How can a small helical protein hold on to a surface of β-strands where oily side chains lie among polar groups? Covering the oily parts is generally favorable, but a polar group that loses its water needs a new partner. This is the problem that the conjugative transposon protein TraO poses for a two-helix minibinder of 63 residues.

Target sequence: MKKALLFAFIFMAAINVKAQNGTKFFSLRGGWVAKNAFTGTLSLDVSTKYFNQNEIYAEYYQNYKNHDLKTVMGGFVLKPVMFRNGNTALRFRLGAGLGSTTRKFVAAPQVGLEYAQSIGKGFDLLIINRNQVLFWGDKTDKWRIGLEAGIRIPIN

Starting binder: SFEPFFRAAIAAYEALIAYAEGLPDEGSEEERELQKEMLHNMKLALAGFKAFFELFKAAEADN

A model of the two together, with the target as the first chain:
């Protein structure tokens, strides 16, 4: 477990090298996590070279079958573009978060996909798959496979 | 089990890379550079997804 977490951090650090200042966005997302949970997520995104993006986020997770299982997390996601045309982009999501579940520290590397559809005036509709593994949290959902939908708006 | 989900996603990524590698190297210099960047990012995504799948399997076994 420690070696796997170390590899995740080293990998994220290695791909951070091309970050640049650029257009800024805010997003609000809601989601479902298998099997009995929902999430709410706020994020700030910065566009970089080649239409890649970097994201910081804050997430609230709640299991609706076990009300004691709740998690607050913040983190960082690198989002290299895999496909884009004028109105549509598909980005890979590679990131990690830190937070607390039931008053215990957690760290959670994540991967996913982000579909963004322009709806005009710089606004995007988002459909996001997020897959997370939680470390160090006891008696929580340790693997989280989720789907989020939301909107992203320009803020610079 | 979510293992079939990860295996299907890996197969889909491999298919996308194969398709993208078959595309003609045409267009302006800027368009060709973007195409190269997107192909590189697809390969990075596959590697990252495979590494995450190993983490997922280790976490599942620990449970």
């Amino acid at each position: 477990m420690k070696k796997a977490l170390l590899f995740a951090f080293i990998f994220m650090a290695a791909i951070n090298v091309k970050a640049q200042n650029g257009t800024k966005f805010f997003s609000l997302r809601g989601g479902w996590v298998a099997k009995n949970a929902f999430t709410g997520t706020l994020s700030l995104d910065v566009s970089t070279k080649y239409f890649n993006q970097n994201e910081i986020y804050a997430e609230y997770y709640q299991n609706y079958k076990n009300h004691d299982l709740k998690t607050v997390m913040g983190g960082f996601v690198l989002k290299p573009v895999m496909f884009r045309n004028g109105n549509t982009a598909l980005r890979f999501r590679l990131g990690a978060g830190l937070g607390s579940t039931t008053r215990k520290f957690v760290a959670a590397p994540q991967v996913g996909l982000e579909y963004a559809q322009s709806i005009g005036k710089g606004f995007d509709l988002l459909i996001i798959n997020r897959n997370q593994v939680l470390f160090w949290g006891d008696k929580t959902d340790k693997w989280r496979i989720g789907l989020e939908a939301g909107i992203r708006i320009p803020i610079n | 089990s979510f293992e079939p989900f990860f295996r299907a996603a890996i197969a889909a990524y491999e298919a996308l890379i194969a398709y993208a590698e078959g595309l003609p190297d045409e267009g302006s210099e800027e368009e060709r550079e973007l195409q190269k960047e997107m192909l590189h990012n697809m390969k990075l995504a596959l590697a990252g997804f495979k590494a995450f799948f190993e983490l997922f399997k280790a976490a599942e076994a620990d449970n």

Every structure and binding outcome here comes from a prediction, and none is measured.

## Candidate 1: Met42Thr

Met42, in the binder's second helix, rests against TraO's Met82. In which direction does Met42Thr push predicted binding?

Result: Sharply upward, and this becomes the running best. Thr42 only grazes that methionine, while farther along the helix Phe56 gains contact with TraO's Ile145, and Ala59 with TraO's Val133. The shorter side chain may let the whole helix settle more comfortably.

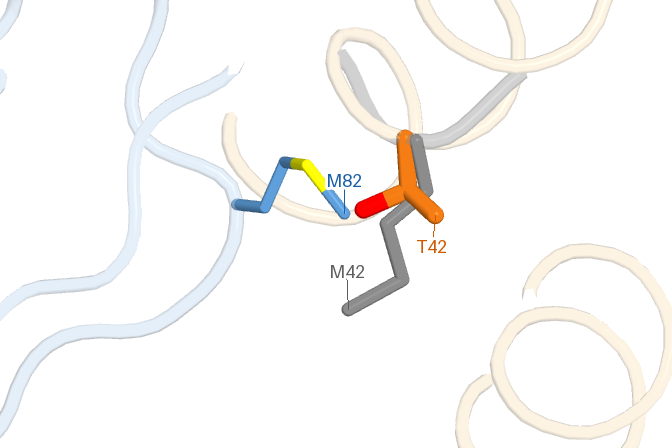
Met42Thr beside TraO's Met82, with the old side chain gray, the new one orange and the target's residues blue. Each close-up shows one of several predicted models, with close polar atoms joined by dashes; a bond that most other predictions lack is treated as absent in the text.

## Candidate 2: Phe5Tyr/Asn41Ile

Phe5, in the binder's first helix, brushes TraO's Asn129 and Asn131. Asn41, in the second, lies against TraO's Pro80 and hydrogen-bonds to its Asn52 and Val81 backbone. Does Phe5Tyr/Asn41Ile gain or lose predicted affinity compared with the running best?

Result: It loses a great deal, and the binder cannot be placed reliably. Isoleucine's side chain cannot make the asparagine's hydrogen bonds, a plausible cause, although the tyrosine may contribute.

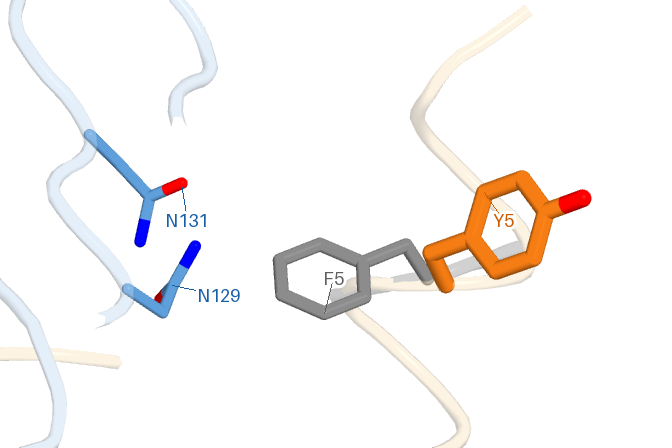
Phe5Tyr, overlaid on the earlier design's pose, near TraO's Asn129 and Asn131.

## Candidate 3: Phe52Ser

The binder's Phe52, in the second helix, spans TraO strand residues Gln110, Val111, Asn131, Gln132 and Val133. If we introduce Phe52Ser, should we expect the binder to improve?

Result: No, expect a steep decline. No dependable pose emerges. Serine is probably too short either to cover this patch or to reach its polar groups.

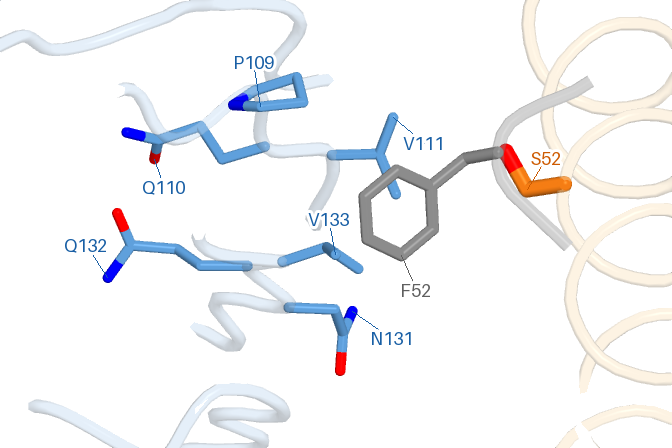
Phe52Ser against TraO's Pro109 to Val111 and Asn131 to Val133.

## Candidate 4: Glu37Gln/Glu60Asp

In the binder's second helix, Glu37 leans on TraO's Tyr50 and hydrogen-bonds to its Asn52, while Glu60 skims its Trp143. Is Glu37Gln/Glu60Asp predicted to strengthen or weaken binding?

Result: It is predicted to weaken it greatly. Gln37 keeps the tyrosine contact but loses the hydrogen bond, and Asp60 still skims the tryptophan. Packing shifts elsewhere too, with the binder's Phe2, Phe6 and Phe56 each losing contact. The charged carboxylate at 37 may be the better hydrogen-bond acceptor, but neither change is tested alone.

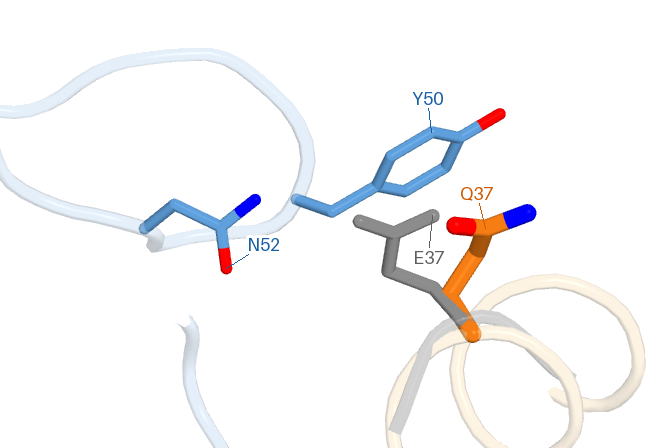
Glu37Gln beside TraO's Tyr50 and Asn52.

## Candidate 5: Phe6Trp/Phe52Ile

Phe6, in the binder's first helix, meets TraO's Asn131 and Ile145, and Phe52 covers the strands around TraO's Val111 and Val133. Is binding lost with Phe6Trp/Phe52Ile?

Result: Yes, predicted binding declines heavily. Trp6 loses TraO's Ile145, and Ile52 no longer reaches its Asn131 or Gln132. New contacts from the middle of the second helix do not compensate, suggesting that shape matters here as well as oiliness.

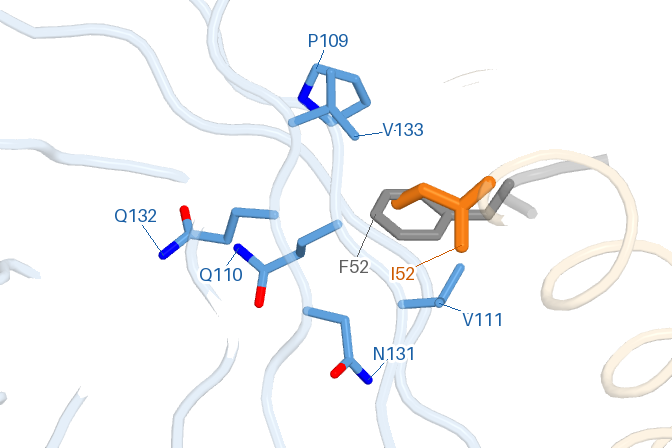
Phe52Ile among TraO's Pro109 to Val111 and Asn131 to Val133.

## Candidate 6: Phe5Asn/Asn41Leu

The binder's Phe5 lightly touches TraO's Asn129 and Asn131, while its Asn41 bonds to TraO's Asn52 and Val81 backbone. Would Phe5Asn/Asn41Leu likely compromise the binder's hold?

Result: Yes, the modelled hold is severely compromised, and no trustworthy pose remains. Leucine is close to asparagine in size but lacks its amide, so lost hydrogen bonding at 41 is again a suspect, again with a second change alongside.

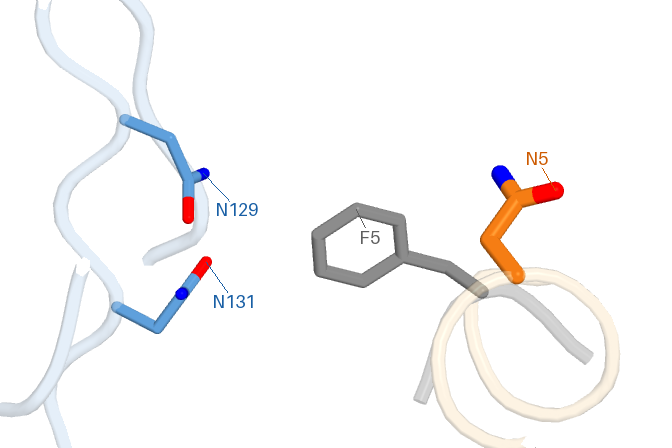
Phe5Asn, overlaid on the earlier design's pose, near TraO's Asn129 and Asn131.

## Candidate 7: Ala45Leu

Midway along the binder's second helix, Ala45 sets its methyl group against TraO's Phe92. Which way does Ala45Leu move predicted binding?

Result: Far downward, leaving the binder's position uncertain. The helix probably passes so close to TraO here that a leucine would wedge the surfaces apart.

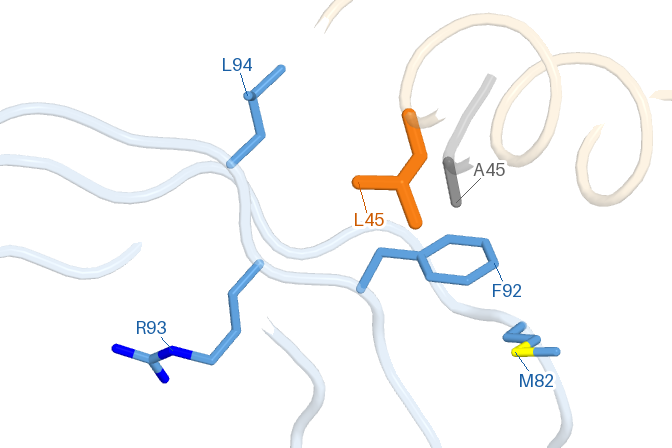
Ala45Leu with TraO's Met82, Phe92, Arg93 and Leu94.

## Candidate 8: Glu33Arg/Phe52His

Glu33, early in the binder's second helix, grazes TraO's Tyr50, and Phe52 lies across the strands bearing TraO's Val111 and Asn131. Does Glu33Arg/Phe52His gain or lose computed affinity?

Result: It loses much of it. Yet Arg33 still grazes the tyrosine, and His52 keeps the old ring's partners while adding a hydrogen bond to TraO's Asn131 backbone. The binder's Ala59 slips off TraO's Val133, but the contacts hardly explain so large a drop.

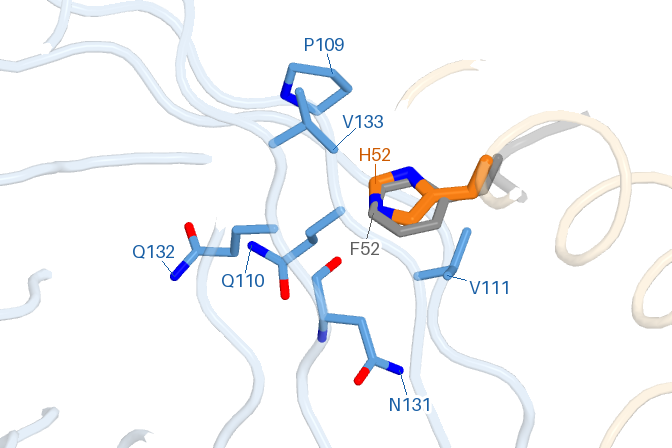
Phe52His against TraO's Pro109 to Val111 and Asn131 to Val133.

## Candidate 9: Phe5His/Ala12Gly

In the binder's first helix, Phe5 just reaches TraO's Asn129 and Asn131, and Ala12 has no consistent target contact. Should we expect Phe5His/Ala12Gly to improve the binder?

Result: Yes, improvement is expected, and both changes join Met42Thr in the running best. Neither new residue touches TraO steadily, but the binder's Tyr13 regains its starting contacts with TraO's Phe92 and Leu113. The benefit may come from a shift of the first helix, caused by either change or both.

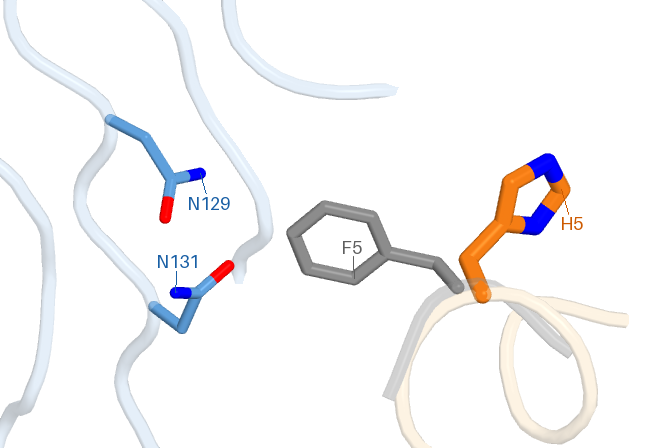
Phe5His near TraO's Asn129 and Asn131.

## Candidate 10: Phe49Leu/Phe52Tyr

The binder's Phe49 presses on TraO's Phe92 and Val111, a helical turn from where Phe52 covers the strands. Is Phe49Leu/Phe52Tyr predicted to strengthen or weaken binding?

Result: It is predicted to weaken it substantially. Tyr52 hydrogen-bonds to TraO's Asn131 backbone, but Leu49 scarcely reaches its partners, and the binder's Phe6 and Tyr13 lose contacts. The thinner hydrophobic packing may outweigh the new bond.

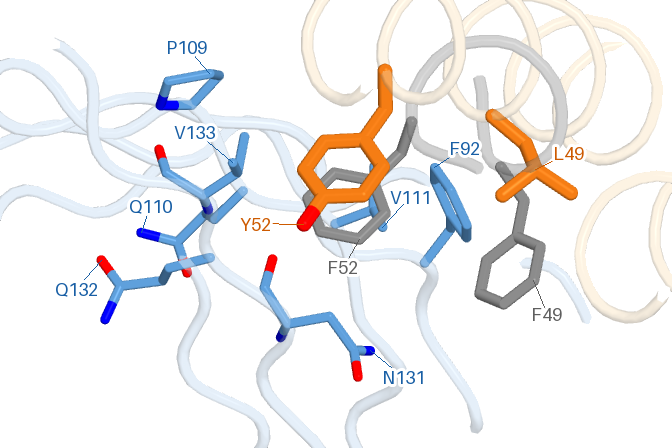
Phe49Leu and Phe52Tyr with TraO's Phe92, Pro109 to Val111 and Asn131 to Val133.

## Candidate 11: Glu37Leu/Leu55Ile

The binder's Glu37 engages TraO's Tyr50 and Asn52, while Leu55, late in the same helix, rests on TraO's Pro109. Is binding lost with Glu37Leu/Leu55Ile?

Result: Yes, computed binding falls steeply, with no reliable pose. Leucine cannot replace the glutamate's hydrogen bond, and β-branched isoleucine suits helices less well than leucine, so either could be responsible.

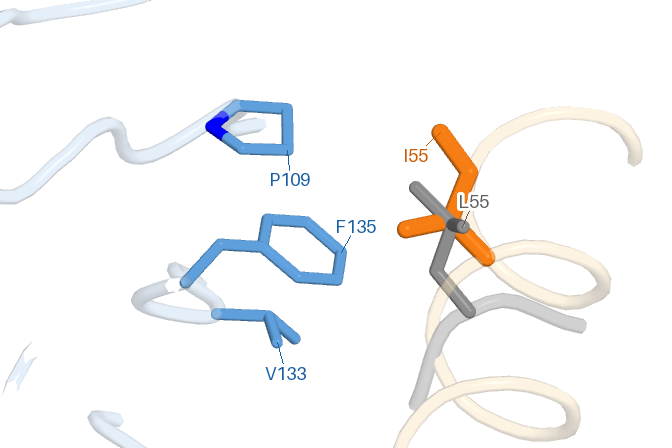
Leu55Ile beside TraO's Pro109, Val133 and Phe135.

## Candidate 12: Phe49Gly/Asp62Phe

The binder's Phe49 covers TraO's Phe92 and Val111, and Asp62, at the end of the second helix, forms a salt bridge with TraO's Lys142. Would Phe49Gly/Asp62Phe likely loosen the hold?

Result: Yes, the predicted hold is far weaker, and the complex has no clear arrangement. Glycine removes the ring and tends to destabilize helices, while phenylalanine cannot form the salt bridge. Both changes plausibly cost something.

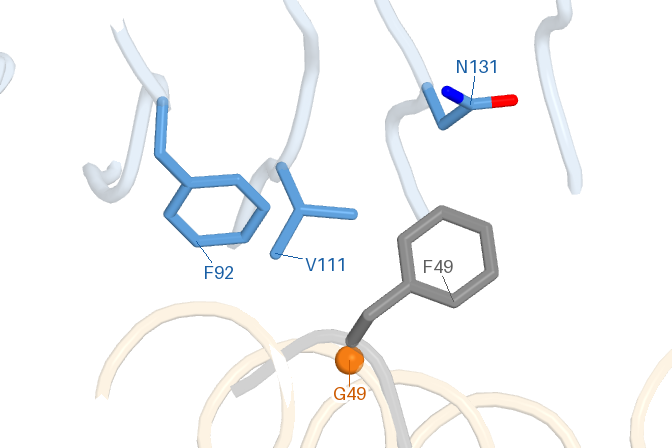
Phe49Gly with TraO's Phe92, Val111 and Asn131.

## Candidate 13: Glu37Phe/Gly48Asn

In the binder's second helix, Glu37 hydrogen-bonds to TraO's Asn52, and Gly48 skims TraO's Phe92 and Val111. In which direction does Glu37Phe/Gly48Asn push modelled binding?

Result: Strongly downward, without a dependable pose. A ring at 37 might seem to suit TraO's nearby Tyr50, but it gives up the hydrogen bond. Asparagine may also crowd the space that glycine leaves open.

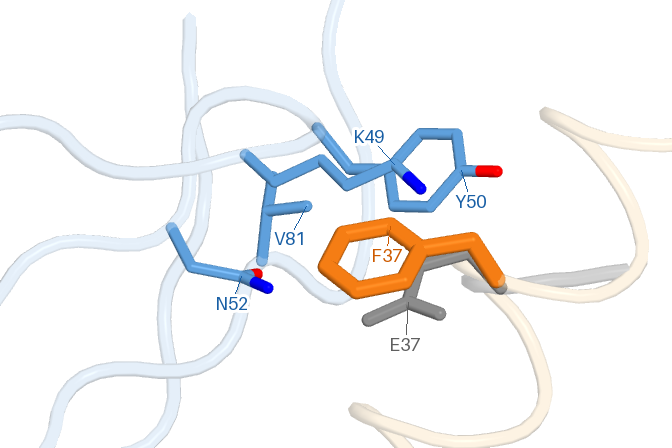
Glu37Phe, overlaid on the earlier design's pose, with TraO's Lys49, Tyr50, Asn52 and Val81.

## Candidate 14: Tyr13Leu/Phe52Gln

Tyr13, in the binder's first helix, now contacts TraO's Met82, Phe92 and Leu113, and Phe52 still spans TraO's Gln110, Val111 and Asn131 to Val133. Does Tyr13Leu/Phe52Gln gain or lose predicted affinity?

Result: It gains, and both changes enter the running best. Leu13 keeps only the methionine contact. Gln52 lies against TraO's Gln110 and Val111 and hydrogen-bonds to the backbone of its Pro109 and Asn131. The binder's His5 now bonds to TraO's Asn131 and takes over its Ile145 from Phe2 and Phe6. The binder's Leu44 reaches TraO's Phe92, although Asn41 loses its bond to TraO's Asn52.

Glutamine may have the reach and geometry to bridge the strands, whereas serine is short and histidine and tyrosine bond only on the Asn131 side. Leu13 could also account for the gain.

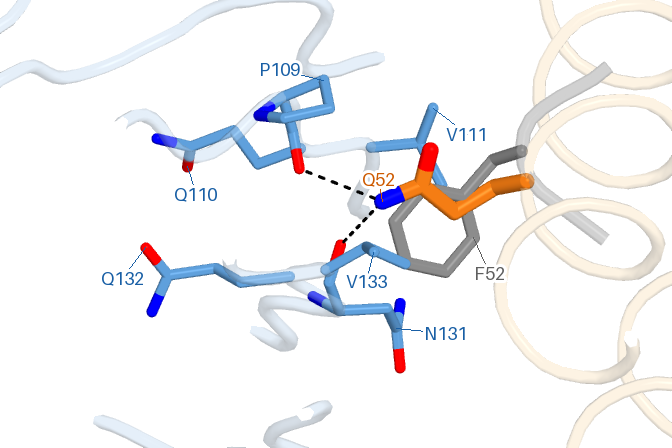
Phe52Gln among TraO's Pro109 to Val111 and Asn131 to Val133.

## Candidate 15: Leu13Val/Leu55Glu

The binder's Leu13 touches TraO's Met82, and its Leu55 now sits on TraO's Val133. If we introduce Leu13Val/Leu55Glu, should we expect improvement?

Result: No, expect a large decline, with the binder's placement unresolved. Valine may fall short of the methionine, and glutamate would bring a charge onto an oily patch.

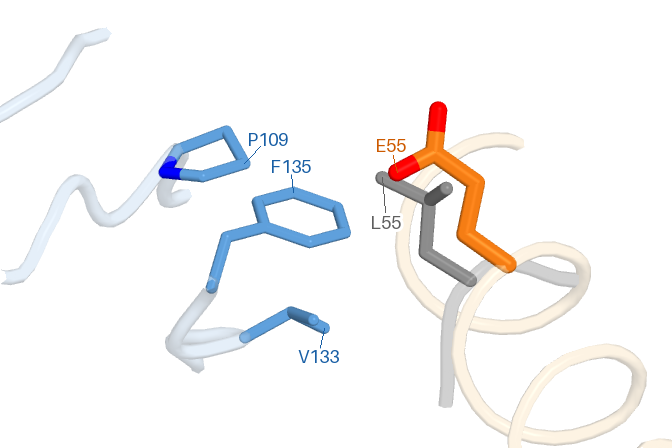
Leu55Glu, overlaid on the earlier design's pose, beside TraO's Pro109, Val133 and Phe135.

## Candidate 16: Glu37Leu/Gln52Lys

The binder's Glu37 bonds to TraO's Asn52, and its Gln52 to the backbone of TraO's Pro109 and Asn131. Is Glu37Leu/Gln52Lys predicted to strengthen or weaken binding?

Result: It is predicted to weaken it drastically, and no convincing pose appears. Both polar attachments are probably disrupted, since leucine offers no side-chain hydrogen bond and lysine can donate but not accept.

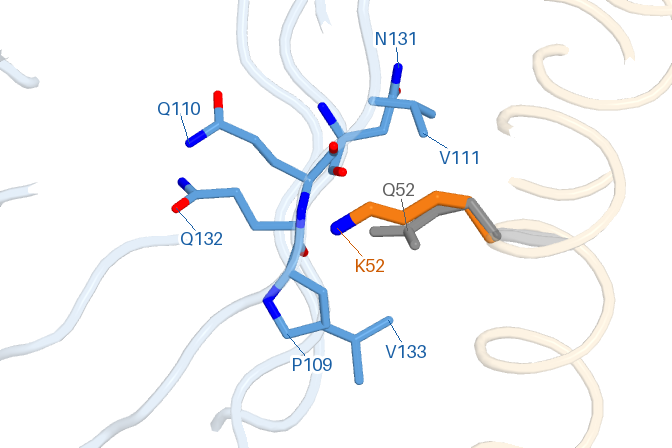
Gln52Lys, overlaid on the earlier design's pose, against TraO's Pro109 to Val111 and Asn131 to Val133.

## Candidate 17: Leu16Phe/Met38Trp

Leu16, in the binder's first helix, brushes TraO's Met82, and Met38, in the second, lies along TraO's Val81, Met82 and Phe83. Is binding lost with Leu16Phe/Met38Trp?

Result: Yes, predicted binding drops sharply, and the new contacts cannot be read reliably. Bulky, rigid rings may overfill a region that flexible methionine follows easily.

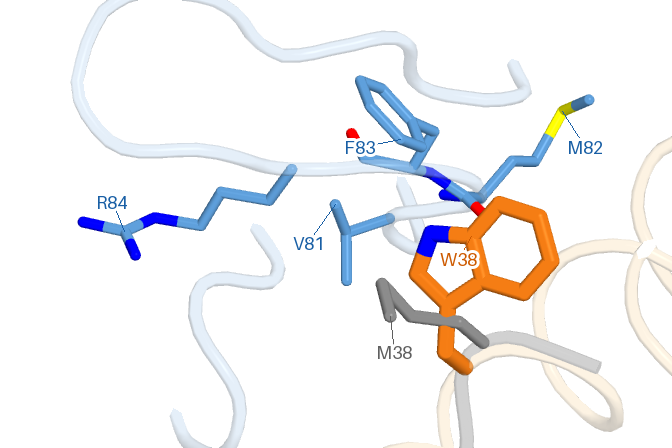
Met38Trp, overlaid on the earlier design's pose, with TraO's Val81 to Arg84.

## Candidate 18: Asn41Phe/Gly48Leu

The binder's Asn41 nestles against TraO's Pro80 and Val81, bonding to the latter's backbone, while Gly48 grazes TraO's Phe92 and Val111. Would Asn41Phe/Gly48Leu likely compromise the hold?

Result: Yes, the computed hold is much poorer, with no credible pose. The pair removes a hydrogen-bonding amide and adds bulk, which probably keeps the helix from lying flat.

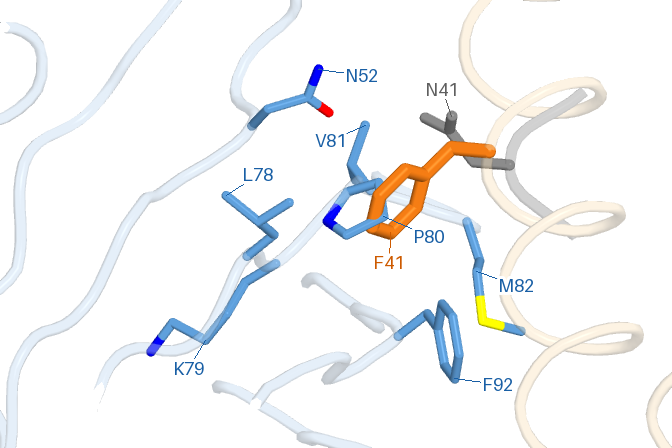
Asn41Phe, overlaid on the earlier design's pose, with TraO's Asn52, Leu78 to Met82 and Phe92.

## What the predictions favor

The best design overall is candidate 14, which carries Phe5His/Ala12Gly/Tyr13Leu/Met42Thr/Phe52Gln. Its interface is modelled with confidence, and it is predicted to bind far better than the start.

Final binder: SFEPHFRAAIAGLEALIAYAEGLPDEGSEEERELQKEMLHNTKLALAGFKAQFELFKAAEADN

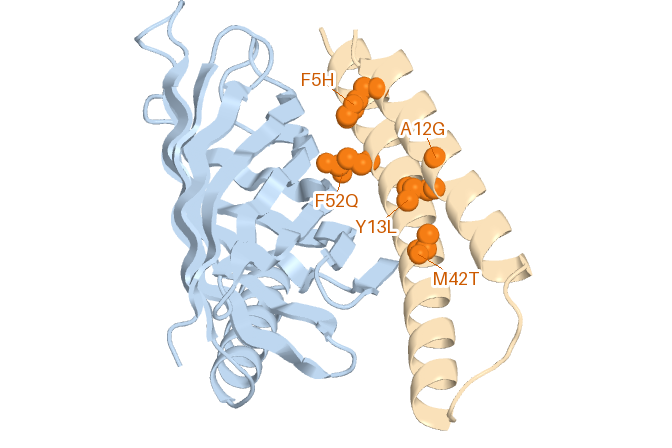
The final complex, with TraO pale blue, the binder pale orange and side chains that differ from the start as orange spheres.

The predictions favor a second helix that carries most of the interface with well-fitted hydrophobic side chains. Leu34 meets TraO's Tyr50 and Phe51, Met38 follows its Val81 to Phe83, and Phe49 covers its Phe92 and Val111 to Leu113. Leu55 and Phe56 share TraO's Val133, with Phe56 extending to its Trp143 and Ile145. The first helix adds support through Phe2, His5, Phe6 and Leu13.

Among these, the predictions favor polar binder residues with specific partners: glutamate at 37 for TraO's Asn52, and amides at 41 and 52 for its backbone. They also favor small residues in the middle, with threonine over methionine at 42, alanine over leucine at 45, and possibly glycine at 48.

They argue against hydrophobic replacements at binder positions 37 and 41, extra bulk at 38, 45 or 48, loss of the ring at 49, serine at 52, and charge at 52 or 55. Only the preferences at 42 and 45 and the penalty for serine at 52 rest on single changes, and the rest are inferred from paired changes and modelled contacts.